# Substitutions in a minibinder against an Actinomycetaceae toxin

The binder covered a surface of an Actinomycetaceae toxin where strands and a neighbouring helix formed a hydrophobic patch, bordered by exposed backbone and charged side chains. All structures and outcomes described here were predicted by computation, and none was measured in an experiment.

Target sequence, possibly one domain of the toxin: MAELYIFRSALKHGCSEEDIEKAFFGAVCEIVEQPDPRKVIRLGFDTVGRLLEVGAIVEEDIRVFHAMKARTRYVEEAERRK

Starting binder, a helical protein of 73 residues: HQARLILIYLRRFARNQPEEFKSYAESLTASEKAKRATYNGVKSQAMEDFGASEEEADKIAKEHVAILEEAAQ

Structure prediction before any mutation:
């Protein structure tokens, strides 16, 4: 499996590394922000049942640069693309 | 309501990854303390981030826990 690296910028909003890992690998939705390098926003649930938005660059490794409780914008964007 | 999308996505998790969801649900409903934490977290998110009223957020959080309890059986 690809290695997951969580950058300091992803920890700014109080999400633990465990929550980020849970939400990213169990994601229910993915928005591709940029195809190359592949930059995605994933929506997934944390260890206490809250929905998170997790931003990552996905290459050989997964580099998480953003995580916080999901805001409506990405939830709305995900629904619009369906 | 936009806050109800939380429940739609929870049900999607259950459909997409049923084995992982069962394990997740078991973890979050393993004790009264775990269930209360889940309820509180979902209620808070529904109100603070999705604009639900307290009454609506309570209903969403209760339904969220109920979905997890059903899957954990």
């Amino acid at each position: 499996m690809a290695e997951l690296y969580i950058f300091r910028s992803a920890l700014k909003h109080g999400c633990s590394e465990e929550d980020i890992e849970k939400a990213f690998f169990g994601a229910v939705c993915e928005i591709v922000e940029q195809p190359d390098p592949r930059k995605v926003i994933r929506l997934g649930f944390d260890t206490v049942g809250r929905l998170l938005e997790v931003g990552a660059i996905v290459e050989e490794d997964i580099r998480v640069f953003h995580a916080m409780k999901a805001r409506t914008r990405y939830v709305e964007e995900a629904e619009r693309r369906k | 309501h936009q806050a109800r999308l939380i429940l739609i996505y929870l049900r999607r998790f259950a459909r997409n990854q049923p084995e992982e969801f069962k394990s997740y649900a078991e973890s979050l409903t393993a004790s009264e303390k775990a269930k209360r934490a889940t309820y509180n977290g979902v209620k808070s998110q529904a109100m603070e981030d999705f604009g639900a009223s307290e009454e609506e957020a309570d209903k969403i959080a209760k339904e969220h826990v109920a979905i997890l309890e059903e899957a954990a059986q």

The binder's first helix lay across target V28, F45, L51 and V75. Its second helix reached the target backbone at D46 and G49, and its third met target L51 and the stretch from K69 to V75. Each mutant added paired substitutions to the running best, so their individual effects could only be inferred.

## Y9K and L28I

Binder Y9 rested against target V28, L43, F45, L51, V75 and E79, hydrogen-bonding to the last, while binder L28 grazed target T47 to G49. Predicted affinity fell. K9 formed a salt bridge with target E79 and met C29 but lost V28, L43 and V75, and I28 contacted target V48. The ion pair probably failed to repay the lost hydrophobic packing.

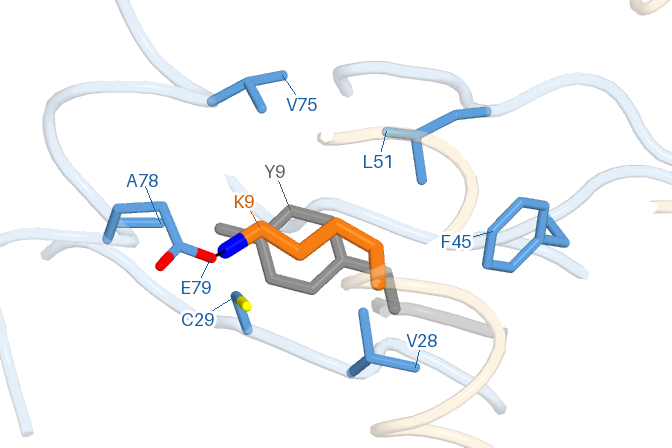
Y9K among target V28, F45, L51 and E79, with the old side chain gray, the new one orange and target residues blue. Only one of the repeated predictions is pictured each time, with dashes for its possible hydrogen bonds; the text follows the consensus of the predictions, so the two can differ.

## Y9D and Q45V

Binder Y9 occupied the hydrophobic patch, and binder Q45 lay against target L51, hydrogen-bonding to its backbone. The mutant showed a large predicted loss and could not be placed reliably on the target. Aspartate would bring charge into a nonpolar site, and a valine side chain cannot hydrogen-bond.

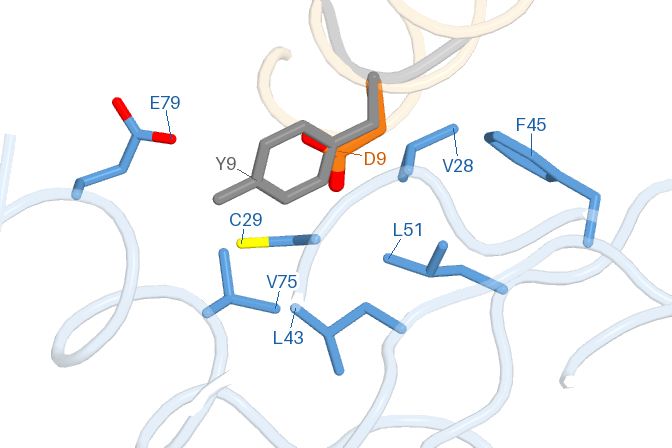
Y9D laid onto the earlier design's pose, near target V28, F45, L51 and V75.

## Y24V and F50Y

Binder Y24 contacted target F45 and D46 and bonded to the backbone of D46 and G49; binder F50 sat against target A70, T72 and V75. The modelled interaction became much weaker, leaving the binding geometry uncertain. Valine lacks tyrosine's reach, and the added hydroxyl at position 50 may have been hard to accommodate.

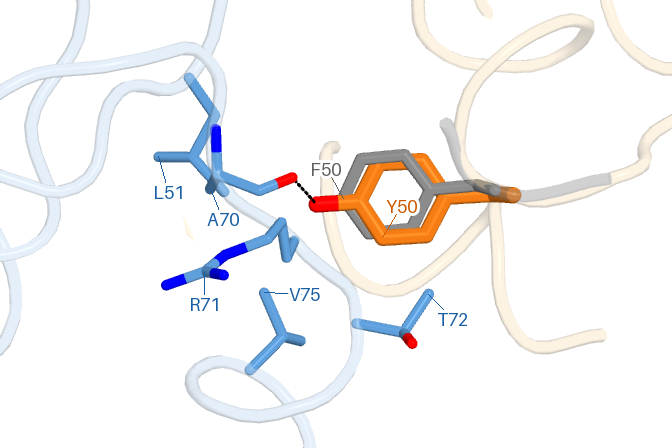
F50Y beside target A70, T72 and V75.

## N16F and Q17V

Binder N16 had no persistent target contact, and binder Q17 only brushed target F25, G26 and A27. These substitutions were predicted to diminish binding. Neither new side chain engaged the target steadily, although binder H64 gained contact with target G49. The contacts did not explain the loss.

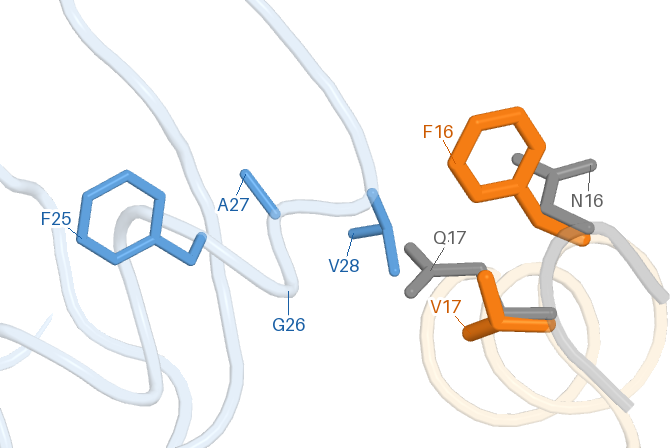
N16F and Q17V near target F25, G26, A27 and V28.

## L28Y and F50V

Binder L28 skirted target T47 to G49, while binder F50 covered target A70, T72 and V75. Predicted affinity dropped sharply, and no dependable arrangement of the complex emerged. Valine may have been too small to replace the ring, or tyrosine too bulky beside the target loop.

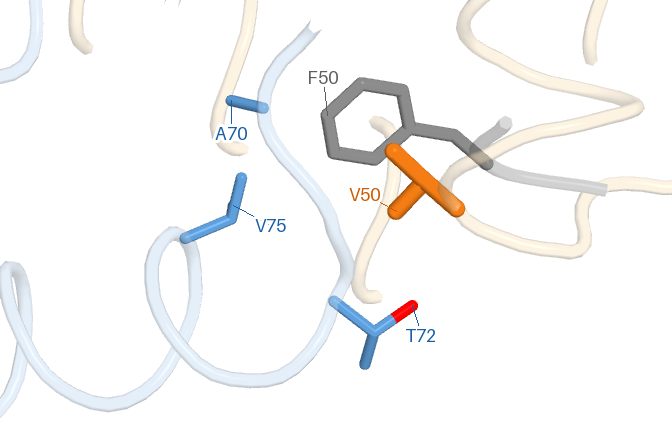
F50V with target A70, T72 and V75.

## L28K and F50D

This mutant placed charges at the same sites, replacing binder L28 near target V48 and binder F50 on target A70, T72 and V75. The modelled interface deteriorated severely, with no trustworthy placement. A likely contributor was aspartate, which is costly to remove from water and offers little nonpolar surface.

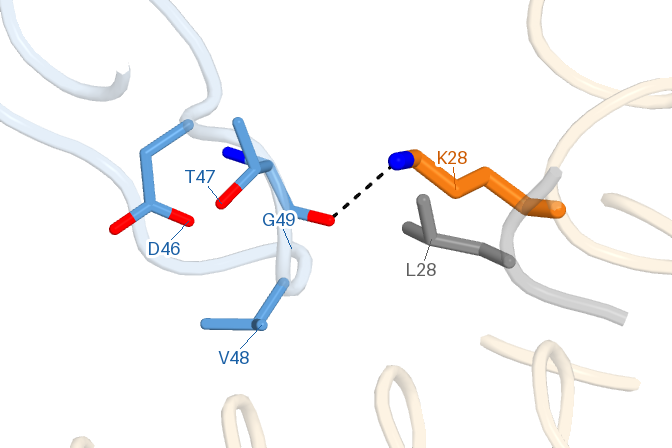
L28K beside target D46, T47, V48 and G49.

## Y9F and Q45D

Binder Y9 hydrogen-bonded to target E79 from within the patch, and binder Q45 to the backbone of target L51. A large predicted loss followed, and the binder's position was unresolved. Phenylalanine kept the ring without its hydroxyl, while the short, charged aspartate may have been unable to replace glutamine's backbone bond.

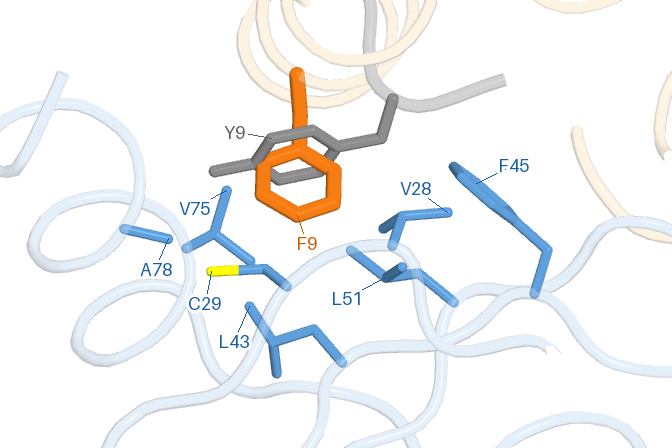
Y9F among target V28, L43, F45, L51 and V75.

## R12K and Q45E

Binder R12 touched target V28, bonded to its backbone and formed a salt bridge with E79, close to the like charge of K82. Binder Q45 held target L51. Predicted binding became far weaker. K12 retained target V28 and stayed near K82 but lost the salt bridge; E45 kept the backbone bond and added target R50. The missing ion pair or a partly buried glutamate could have been responsible.

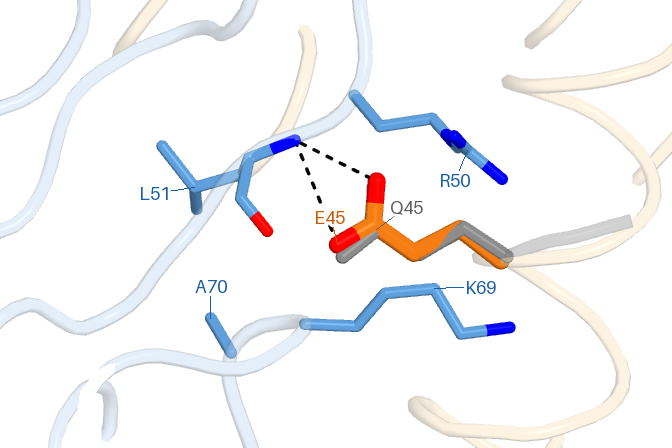
Q45E near target R50, L51 and K69.

## R12F and Y24K

Binder R12 linked target V28 and E79, and binder Y24 joined target F45, D46 and G49. The pair was predicted to diminish binding greatly, and no reliable complex was obtained. Both original residues combined packing with backbone hydrogen bonds, a double role that the replacements probably could not fill.

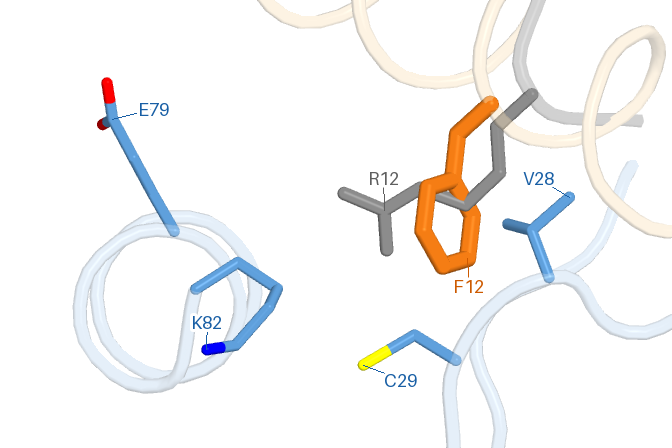
R12F beside target V28, E79 and K82.

## Y9M and E48Q

Binder Y9 filled the patch around target F45 and L51, and binder E48 formed a salt bridge with target K69. Predicted affinity rose, and this mutant became the running best.

M9 gave up target L43 and the hydrogen bond to E79, but kept the other packing and added A78. Q48 hydrogen-bonded to target K69. Elsewhere, binder L5 reached target E76, and binder R12 and Q17 bonded to the backbone of target A78 and A27, respectively. Flexible, uncharged methionine may have fitted the patch while letting its neighbours settle.

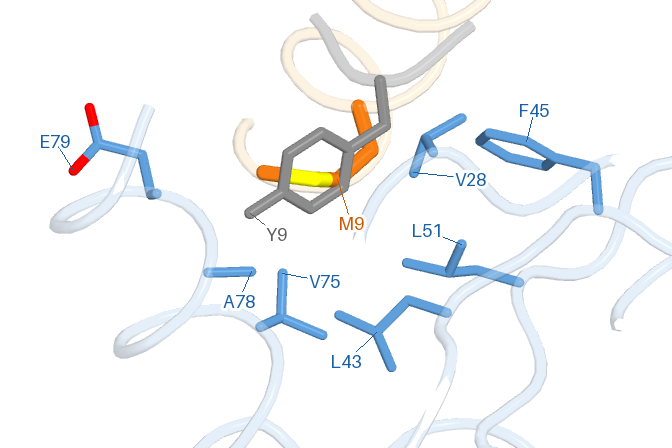
Y9M among target V28, F45, L51, V75 and A78.

## E20L and Q45W

In the new running best, binder E20 grazed target F25 and G26, while binder Q45 contacted target R50 and L51 and bonded to the L51 backbone. The modelled interaction weakened markedly. L20 remained peripheral, and W45 kept the packing but lost the hydrogen bond. That loss plausibly outweighed a new bond from binder H64 to the backbone of target G49.

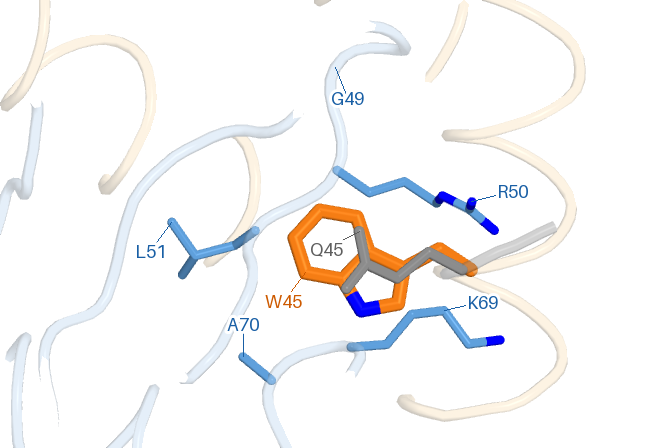
Q45W beside target G49, R50 and L51.

## L10K and T38M

Binder L10 leaned on target F45, and binder T38 lightly touched target V48 and G49. The result was a large predicted loss. K10 still met target F45, and M38 only brushed target V48. With contacts so little changed, the cost may have come from placing a charge beside the hydrophobic patch.

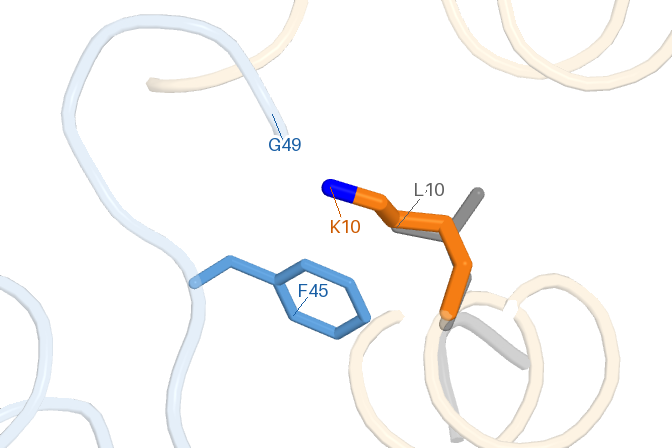
L10K near target F45 and G49.

## E26K and D49S

Binder E26 made no lasting target contact, whereas binder D49 formed a salt bridge with target K69. Predicted affinity was essentially unchanged, and the substitutions were not kept. S49 hardly reached the target, but binder R12 gained a salt bridge with target E79 and binder F50 gained contact with target A70, possibly compensating.

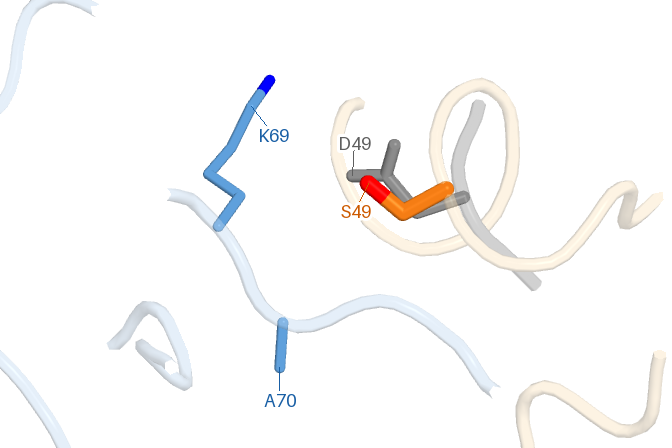
D49S beside target K69 and A70.

## R12E and Q45W

Binder R12 lay on target V28 and bonded to the A78 backbone; binder Q45 engaged target R50 and L51. Predicted affinity fell steeply, without a credible binding geometry. Glutamate may have been repelled by target E79, and tryptophan had already failed to keep the backbone bond in an earlier mutant.

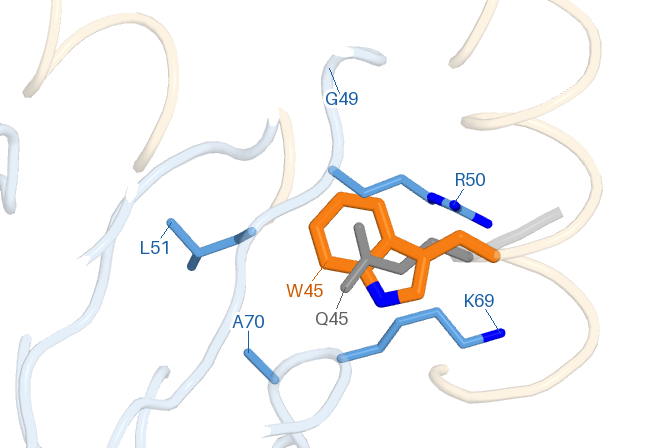
Q45W with target R50, L51, K69 and A70.

## Q2K and H64F

Binder Q2 had no stable target contact in the running best, and binder H64, in the fourth helix, touched target F45. The modelled interface improved, and both substitutions were carried forward.

K2 lay against target T72 and formed a salt bridge with E76, while F64 covered target F45 and G49. Binder R12 and V42 gained contacts with target K82 and G49, respectively, although binder F13 lost target F45. The gain could have reflected complementary charge at the rim, a less polar ring over the patch, or both.

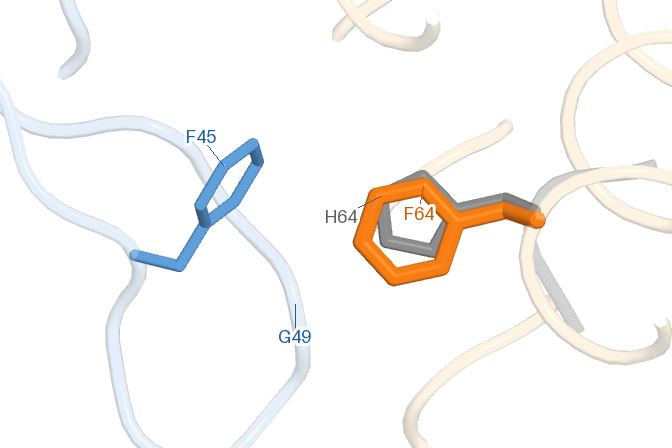
H64F beside target F45 and G49.

## F13Y and Q48E

Binder F13 rested on target V28, and binder Q48 hydrogen-bonded to target K69. The modelled interaction stayed about as strong, so the running best was retained. Y13 kept target V28 and added a hydrogen bond to K22, and E48 restored the salt bridge with target K69. Competition from water may have left these polar contacts with little net value.

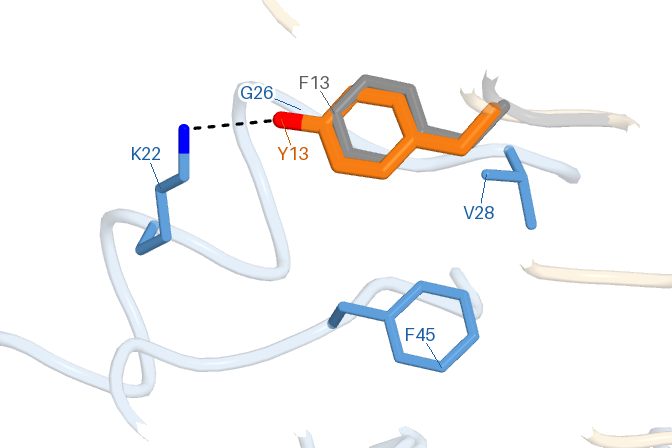
F13Y near target K22, G26, V28 and F45.

## The design with Q2K, Y9M, E48Q and H64F

The best design overall carried these four substitutions, with a large predicted gain over the start and a confidently modelled interface.

Final sequence: HKARLILIMLRRFARNQPEEFKSYAESLTASEKAKRATYNGVKSQAMQDFGASEEEADKIAKEFVAILEEAAQ

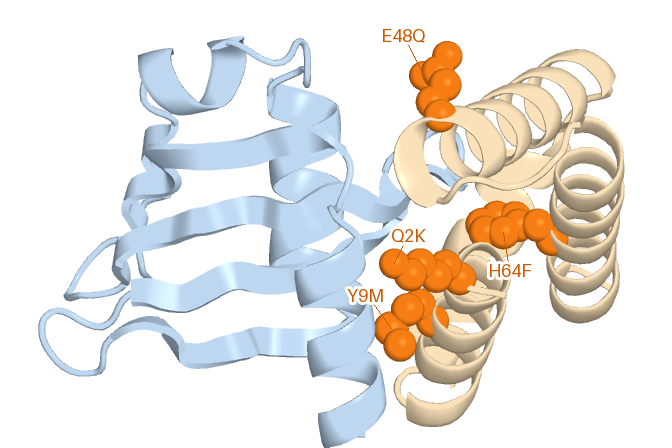
The final complex, with the target pale blue, the binder pale orange and the side chains changed from the start shown as orange spheres.

## What the predictions favored

The predictions favored nonpolar coverage of target V28, F45, L51 and V75, supplied by binder L5, M9, L10, F13, F50 and F64. Around this centre they favored side chains able to hydrogen-bond to the target backbone: binder R12, Q17, Y24 and Q45. At the rim, binder K2 complemented target E76. Positions facing target K69 appeared more tolerant, accepting glutamine or glutamate at binder position 48 and aspartate or serine at 49.

The changes to avoid were charges at binder positions 9 and 10 and the replacements tried for binder R12, Y24, Q45 and F50. Every mutant altering one of those four residues showed a large predicted loss, though always with a second substitution present.